Substitutions in an antibody Fv modelled against an ACT domain-containing protein

The binder covers a target surface where a helix exposes small hydrophobic side chains and an asparagine, bordered by arginines and by a loop leading into a strand. The target is an ACT domain-containing protein from Actinomycetes, and the binder is an antibody Fv. All structures and outcomes come from comparing computed predictions, and none is measured.

Target sequence: MSLGVAEPDLDVPDCDGPDGDVPERAGRTVTVFTARVVETRGLLARIAVQLNPYDVRELALSLEDNQLQVTVEGNGFDANRVAARLDKIVGVLDVTYS

Starting design: VH: QVQLQESGPGLVKPSQTLSLTCTVSGGSISSGDSVWSWIRQPPGKGLEWIGVIFADGRTDYSPSLKSRVSISWDTSKNQFSLKLSSVTPADTAVYYCARLIMIDFSVIFYYWGQGTMVTVSS VL: QSALTQPPSVSGTPGQSVTISCAGANNNIDSGYHVSWYQQLPGTAPKLMIYKNSKRPSGIPDRFSGSKSGNTASLTISGLQAEDEADYYCASPDDDEPQVFGTGTKLTVL

Computed backbone of the complex, before any changes:
């Protein structure tokens, strides 16, 4: 599996309808979480469910390189809590953030 | 196209175990990153999430129900099931099964079954 | 377990706009958590109308719009039609649940 943005193995309809709303980004913090990964079944879906509370800008999961990188943007979120949630996922190790 | 259908008894006596099955068609329950869920709705009230089961069989449950609930699956029948023990009349509800999808990094309940009414009464 | 607070009911006449509010518990909405909206017609399962605060799935008319400001999300239905009469639920994740549903709002079209 190569680098890139990946969605879970979910069957989705086309959701790119007209969208006139542009999210405001003033005053928001951007944090990048990096972790090592070990391949386990359903890893991407478990990561997605744990990150569901947060505004994820980018997610790159490379099982070939044993790496997860997640960019979270938000106002007032606790990066230590996000890191702790990721670290609890079986197959996710050594979570750091900047 | 994924379709979900709930089945099980419509009447359960207090203190017994409520047992429901969701039969999935149009897709495999064990495929890749599949996430399957049970949700309930008491009559005249709102929706309450019960729990999820992931493609690897791991589960996660609502804290309020965790001590009484289990979700399991039978991949040979393409089904997943809910057991809720020690039921009371407060567990009377329409029970839905659902498949969660990820759209633009948001996890949402997109595919729903029709729902099945379960009444807990003597 | 926290719930998202919605007015119990709202009403409007055909052609009007109505807005349904959704106030988050513990500042979840203000902390960047995404809000979705579900429509439940009588006797049916919920249907996704809005996800990620303001986005519409394919097939949802653009007269349904969502927004978020502070700890409050809003669903606005413009050009109200009789078939819009339904229950509406906001939903947003929290630390323990993939989606926490709001208390629900019954929309009546007069």
């Amino acid at each position: 599996m190569s680098l890139g943005v990946a969605e879970p193995d979910l069957d989705v309809p086309d959701c790119d309808g007209p969208d006139g709303d542009v999210p405001e980004r003033a005053g928001r913090t951007v944090t990048v979480f990096t972790a090592r990964v070990v391949e386990t079944r359903g890893l991407l879906a478990r990561i997605a469910v744990q990150l569901n509370p947060y505004d994820v800008r980018e997610l790159a999961l490379s099982l070939e390189d044993n790496q997860l990188q997640v960019t979270v943007e938000g106002n007032g979120f606790d990066a230590n809590r996000v890191a702790a949630r990721l670290d609890k996922i079986v197959g996710v190790l050594d979570v750091t953030y900047s | 196209q994924v379709q979900l259908q709930e089945s099980g008894p419509g009447l359960v006596k207090p203190s017994q175990t409520l047992s429901l099955t969701c039969t999935v068609s149009g897709g495999s329950i064990s495929s890749g990153d599949s996430v399957w869920s049970w949700i309930r709705q008491p009559p005249g009230k709102g929706l309450e999430w019960i729990g999820v089961i992931f493609a690897d069989g791991r589960t996660d449950y609502s804290p309020s129900l965790k001590s009484r609930v289990s979700i399991s699956w039978d991949t040979s029948k393409n089904q997943f099931s809910l057991k809720l023990s020690s039921v009371t009349p407060a567990d009377t509800a329409v029970y839905y099964c659902a498949r969660l999808i990820m759209i633009d990094f948001s996890v949402i309940f997109y595919y729903w079954g029709q729902g099945t009414m379960v009444t807990v009464s003597s | 377990q926290s719930a998202l607070t919605q007015p119990p009911s709202v009403s409007g006449t055909p052609g009007q706009s109505v807005t349904i509010s959704c106030a988050g518990a513990n500042n979840n909405i203000d902390s960047g958590y995404h809000v979705s909206w579900y429509q439940q017609l009588p006797g049916t399962a919920p249907k996704l109308m809005i996800y990620k605060n303001s986005k519409r799935p394919s097939g949802i008319p653009d007269r349904f719009s969502g927004s978020k400001s502070g700890n409050t999300a809003s669903l606005t239905i413009s050009g109200l039609q009789a078939e819009d009469e339904a229950d509406y639920y906001c939903a947003s994740p929290d630390d323990d649940e993939p989606q926490v549903f709001g208390t629900g709002t019954k929309l009546t079209v007069l």

Numbering runs sequentially along each chain and follows no antibody scheme. At the start, heavy Phe54 and Val107 rest on the target helix, while heavy Phe105 reaches target Val56 and Leu59. Heavy Asp56 pairs with target Arg46, and the light chain covers target Asn52 through Asp55, Arg81 and Arg85.

1. Heavy Y110F with light K55Y gives a predicted loss against the starting design. Neither heavy Tyr110 in CDR-H3 nor light Lys55 in CDR-L2 touches the target consistently, and the variant cannot be placed reliably. The contacts do not explain this result.

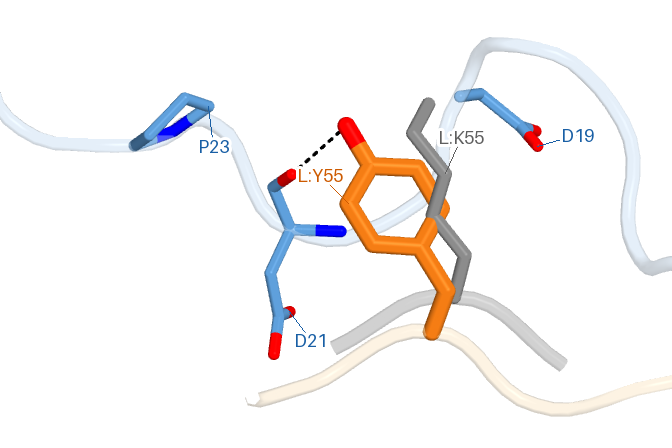
Light K55Y is shown with target Asp19, Asp21 and Pro23, with the old side chain gray, the new one orange and the target residues blue. In every panel, a dashed line is a polar contact in that particular model; some don't hold up in repeat predictions, and the text doesn't count them.

2. Combining heavy Y111N and light P93Y causes a large predicted loss. Heavy Tyr111 has no regular target contact, whereas light Pro93 in CDR-L3 lies against target Asn52 and Pro53. The variant has no dependable binding geometry. Exchanging a compact, rigid proline for tyrosine may distort the loop, although the heavy substitution could also contribute.

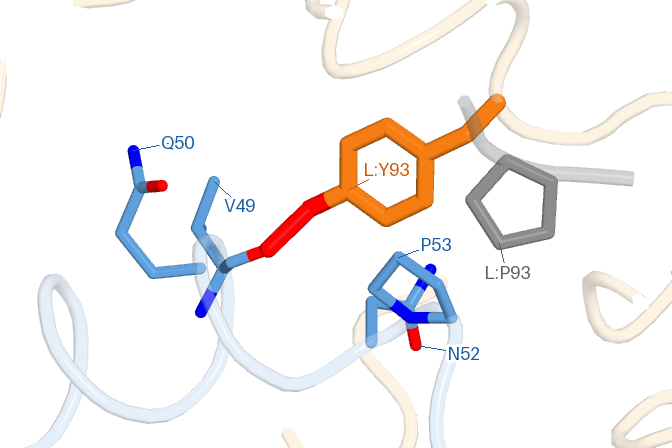
Light P93Y appears with target Val49, Gln50, Asn52 and Pro53.

3. Heavy D33F brings a predicted gain and becomes the running best. In CDR-H1, aspartate only grazes target Ala45, but phenylalanine packs against Ala45 and Ala48. These alanines offer a nonpolar patch that probably suits an aromatic ring better than a carboxylate. The binder shifts, so that heavy Phe105 meets target Glu58 and heavy Met102 leaves target Ala48.

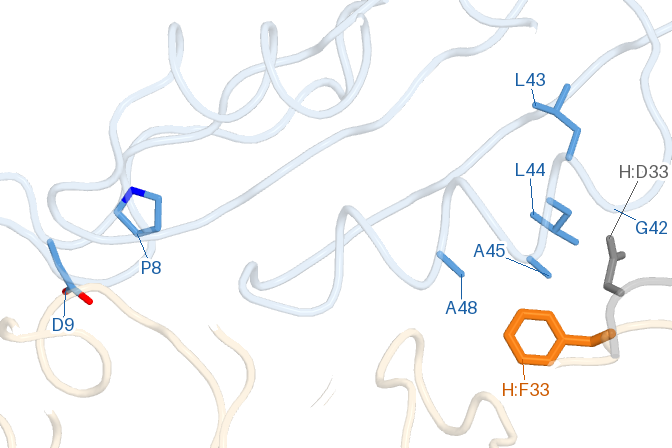
Heavy D33F is drawn with target residues including Leu44, Ala45 and Ala48.

4. A large predicted loss follows heavy F54L. The CDR-H2 phenylalanine covers target Ala45, Arg46 and Val49, and with leucine the binder has no reliable placement. Leucine is also hydrophobic, so the missing feature may be the flat ring, which can lie along an arginine while covering nonpolar neighbours.

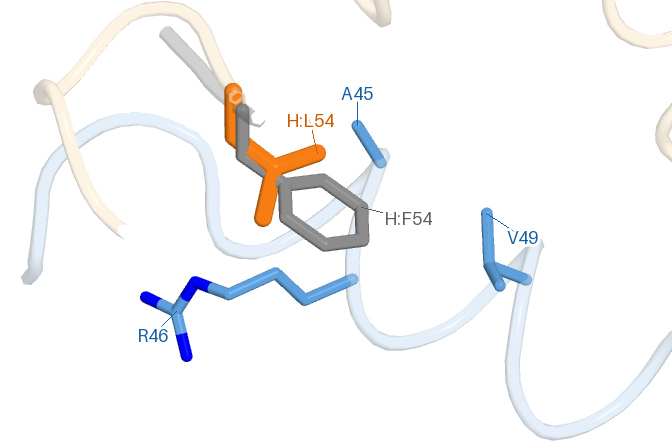
Heavy F54L is shown with target Ala45, Arg46 and Val49.

5. Heavy F54W produces a predicted loss. Tryptophan retains the packing on target Ala45, Arg46 and Val49, and light Tyr33 adds a hydrogen bond to target Arg81, so the contacts alone do not account for the decline. Taken with the leucine result, this suggests a site that prefers a ring of phenylalanine's size.

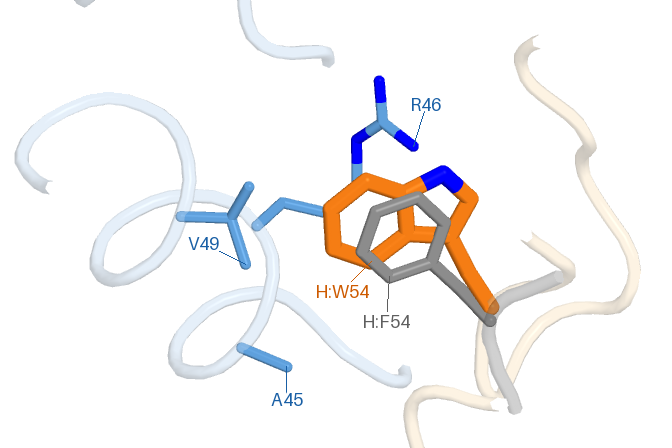
Heavy F54W is shown with target Ala45, Arg46 and Val49.

6. Together, heavy F33H and A55V lead to a large predicted loss. Beforehand, heavy Phe33 covers target Ala45 and Ala48, and heavy Ala55 in CDR-H2 just reaches target Arg41. The new contacts are uncertain. Histidine may be too polar for the alanine patch, or valine may crowd its loop, but these effects cannot be separated.

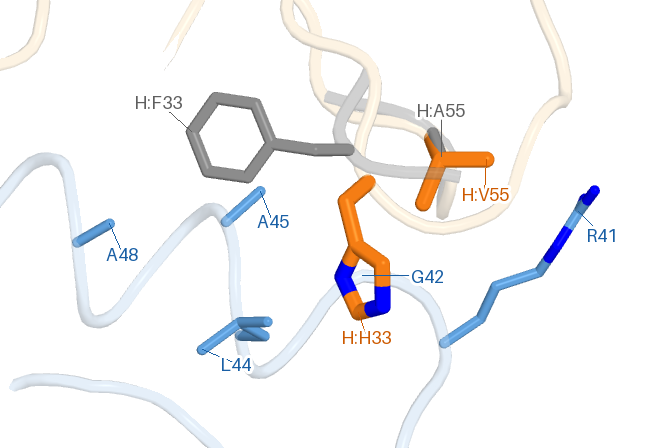
Heavy F33H and A55V appear with target Arg41, Gly42, Leu44, Ala45 and Ala48.

7. Light H34P leaves the prediction essentially unchanged and is not carried forward. This CDR-L1 position trades packing on target Asp55 for packing on Pro53, while heavy Ala55 gains a backbone hydrogen bond to target Arg41. The histidine contact appears replaceable.

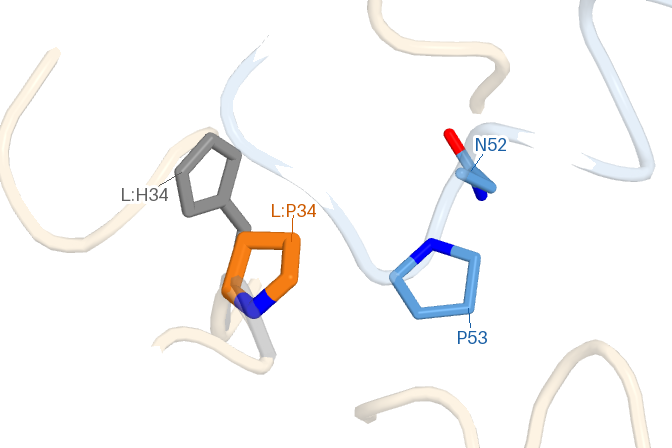
Light H34P is drawn with target Asn52 and Pro53.

8. Heavy V107L results in a predicted loss. The CDR-H3 valine sits against target Ala48, Val49 and Asn52, with a backbone hydrogen bond to Asn52. No trustworthy arrangement emerges for leucine, whose longer side chain may not fit where the loop approaches the helix so closely.

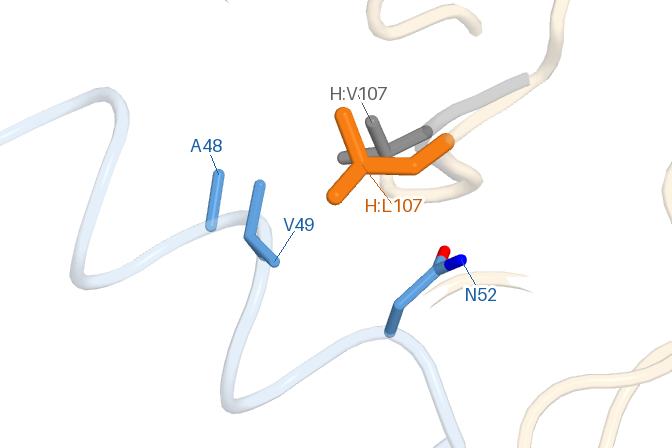
Heavy V107L is shown with target Ala48, Val49 and Asn52.

9. With heavy D56Y and light Q99M, the predicted loss is large. Heavy Asp56 in CDR-H2 touches target Arg41 and forms a salt bridge with Arg46, while light Gln99 in CDR-L3 only brushes target Asn52. The variant's placement is unresolved. Removal of the negative charge is a plausible cause, though this pair does not isolate it.

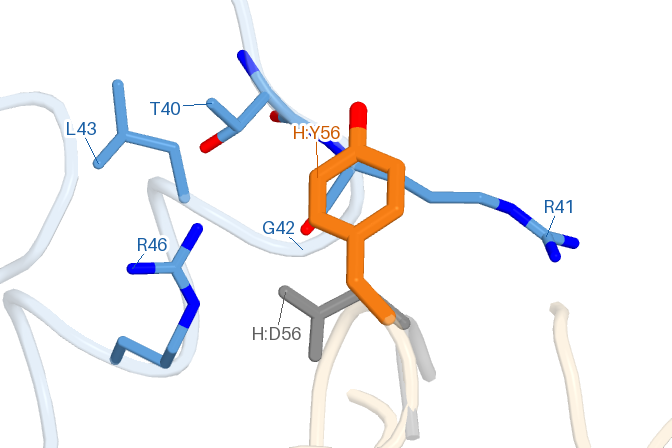
Heavy D56Y appears with target residues including Arg41, Gly42 and Arg46.

10. Heavy F33M gives a predicted loss. Packing moves from target Ala45 and Ala48 to Leu44 and Ala45, the binder shifts, and heavy Phe105 loses target Glu58. A flexible methionine seems to cover the alanine patch less well than the rigid phenyl ring.

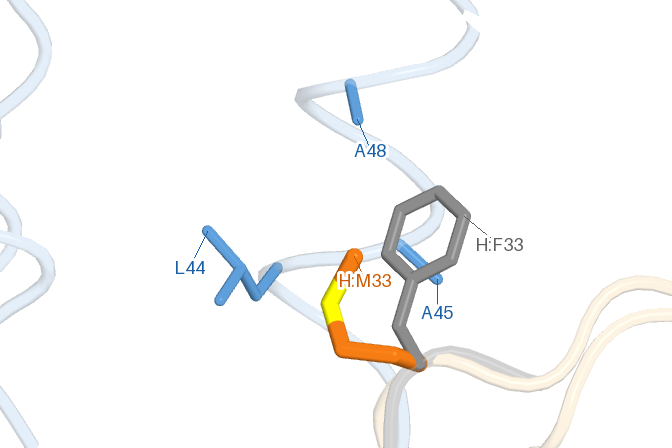
Heavy F33M is drawn with target Leu44, Ala45 and Ala48.

11. Pairing heavy D56W with light P93F incurs a large predicted loss. Bulky aromatics replace the aspartate that pairs with target Arg46 and the proline that rests on target Asn52 and Pro53, and the complex is no longer modelled with confidence. Lost charge pairing, crowding or both may be responsible.

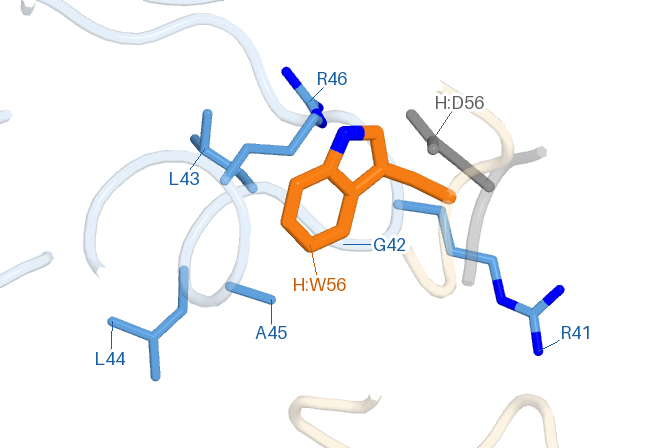
Heavy D56W is shown with the target segment from Arg41 to Arg46.

12. Light S31E and D95E yield a predicted gain, and both join heavy D33F in the running best. Light position 31 in CDR-L1 only skims target Asn75 before and after. In CDR-L3, Asp95 has a salt bridge and a backbone hydrogen bond to target Arg85. Light Glu95 keeps the backbone bond, moves the salt bridge to target Arg81, packs against Arg81 and Arg85, and hydrogen bonds to target Tyr54. Elsewhere, heavy Ala55 gains a backbone hydrogen bond to target Arg41, and heavy Asp56 adds packing on target Arg46. Glutamate's longer reach may help, but neither substitution is tested alone.

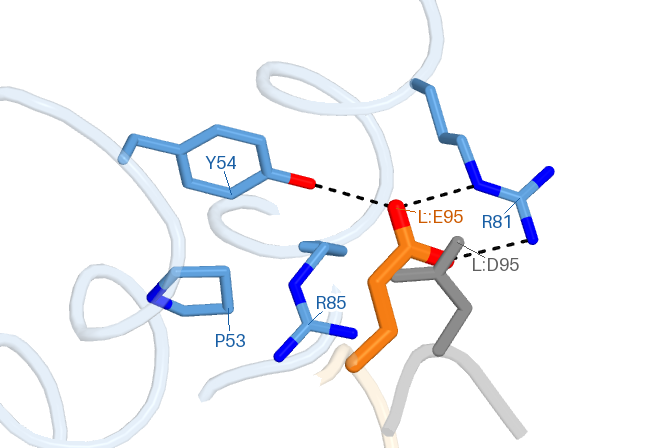
Light D95E appears with target Pro53, Tyr54, Arg81 and Arg85.

13. Heavy S30T with F33L produces a large predicted loss. Heavy position 30 remains in marginal contact with target Arg41, but heavy position 33 leaves target Ala45 and Ala48 for Glu7 and Leu44. As the binder moves, heavy Asp56 loses packing on target Arg46 and heavy Phe105 on target Arg57. The drift resembles that with methionine, although threonine may share the cost.

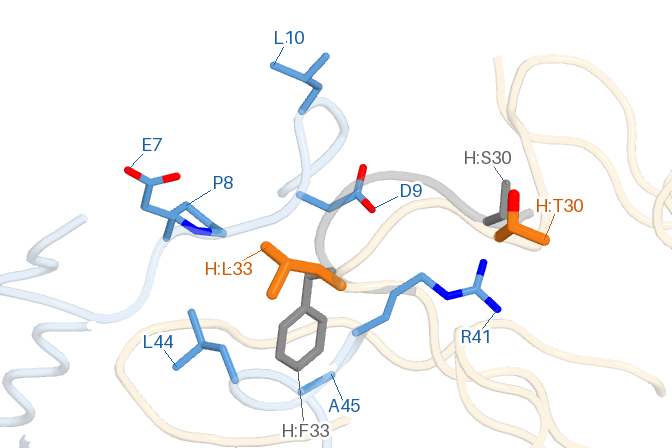
Heavy F33L and S30T are drawn with target residues including Glu7, Arg41, Leu44 and Ala45.

14. For light E95G, the outcome is a large predicted loss. Glycine retains only the backbone hydrogen bond to target Arg85, and the binder shifts. The salt bridge to target Arg81, the hydrogen bond to Tyr54 and the arginine packing all disappear. This points to a real role for the glutamate side chain in the model, though glycine may also loosen the loop.

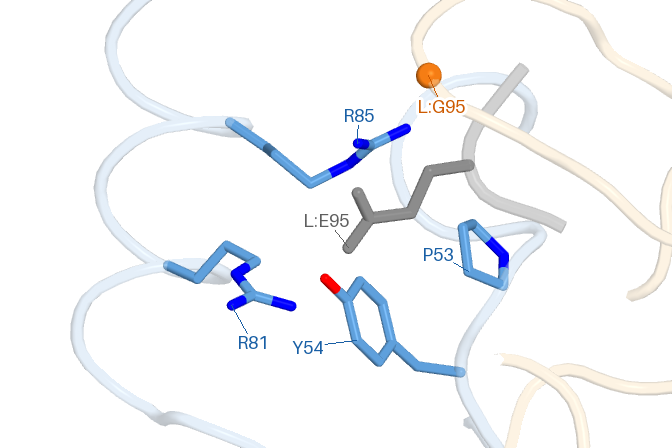
Light E95G is shown with target Pro53, Tyr54, Arg81 and Arg85.

15. Heavy D56Y, now made alone, causes a large predicted loss. Tyrosine hydrogen bonds to target Arg41 and lies against Arg41 and Gly42, but gives up the salt bridge and packing with Arg46. In the shifted complex, heavy Ala55 loses its bond to target Arg41, and light Glu95 loses its bond to target Tyr54 and its packing on Arg85. The new neutral contacts apparently cannot replace a compact acid beside the arginines.

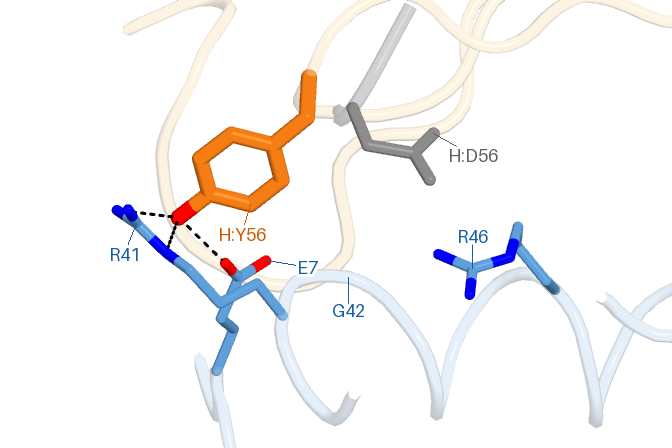
Heavy D56Y appears with target Glu7, Arg41, Gly42 and Arg46.

16. Heavy V107W plus light E95M brings a large predicted loss, with no reliable placement. Tryptophan probably overfills the valine's site at target Ala48, Val49 and Asn52, and methionine cannot form a salt bridge with target Arg81. Either reading agrees with the earlier single substitutions.

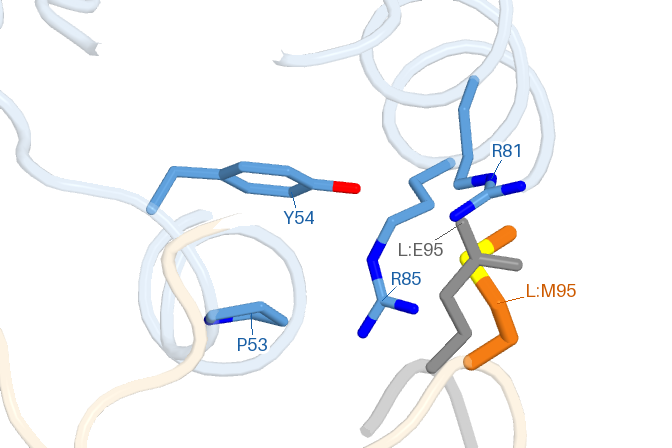
Light E95M is drawn with target Pro53, Tyr54, Arg81 and Arg85.

17. Heavy I103L and F105Y give a predicted gain, and both CDR-H3 substitutions are kept. Heavy Leu103 reaches target Asp9, whereas isoleucine has no consistent contact. Heavy Tyr105 lies along target Val56 through Leu59, as phenylalanine does. The binder shifts, adding a backbone hydrogen bond from heavy Ser30 to target Arg41 and a bond between the backbones of light Tyr33 and target Pro53, while light Glu95 loses packing on target Arg81. The benefit may come from the new contact or the adjusted fit, and cannot be assigned to either substitution.

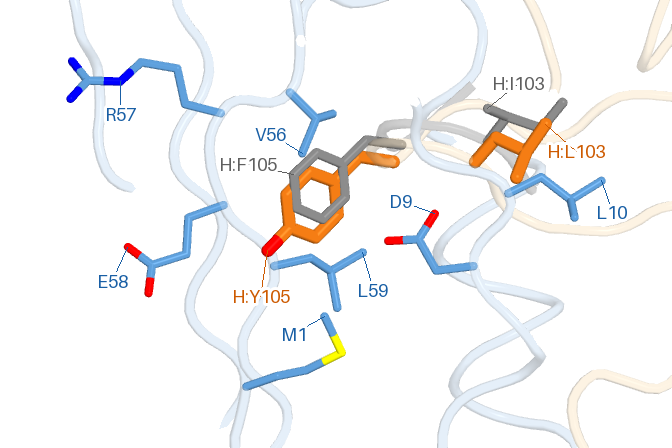
Heavy F105Y and I103L are shown with target residues including Asp9 and Val56 through Leu59.

The overall best is variant 17, which carries heavy D33F, I103L and F105Y with light S31E and D95E. It shows a large predicted gain over the start, and its interface is modelled with moderate confidence.

Final design: VH: QVQLQESGPGLVKPSQTLSLTCTVSGGSISSGFSVWSWIRQPPGKGLEWIGVIFADGRTDYSPSLKSRVSISWDTSKNQFSLKLSSVTPADTAVYYCARLIMLDYSVIFYYWGQGTMVTVSS VL: QSALTQPPSVSGTPGQSVTISCAGANNNIDEGYHVSWYQQLPGTAPKLMIYKNSKRPSGIPDRFSGSKSGNTASLTISGLQAEDEADYYCASPDEDEPQVFGTGTKLTVL

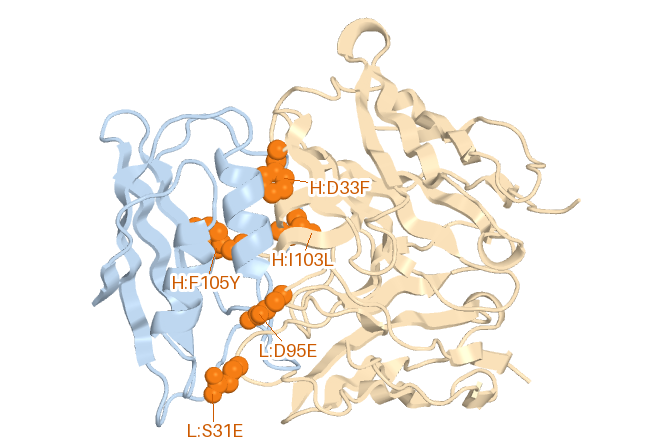
The whole final complex is shown with the target pale blue, the binder pale orange and the side chains that differ from the start as orange spheres.

Against this target, the predictions favor closely fitted hydrophobic side chains over the helix: phenylalanine at heavy 33 on target Leu44, Ala45 and Ala48, phenylalanine at heavy 54 on target Ala45, Arg46 and Val49, and valine at heavy 107 beside target Asn52. At the flanking arginines they favor acids, with heavy Asp56 facing target Arg46 and light Glu95 reaching target Arg81 and Arg85. Leucine at heavy 103, tyrosine at heavy 105 along the target strand, and proline at light 93 also belong to the favored interface, though the evidence comes only from paired substitutions. The predictions argue against removing either acid, replacing either phenylalanine with an aliphatic side chain, or enlarging heavy 54 or 107.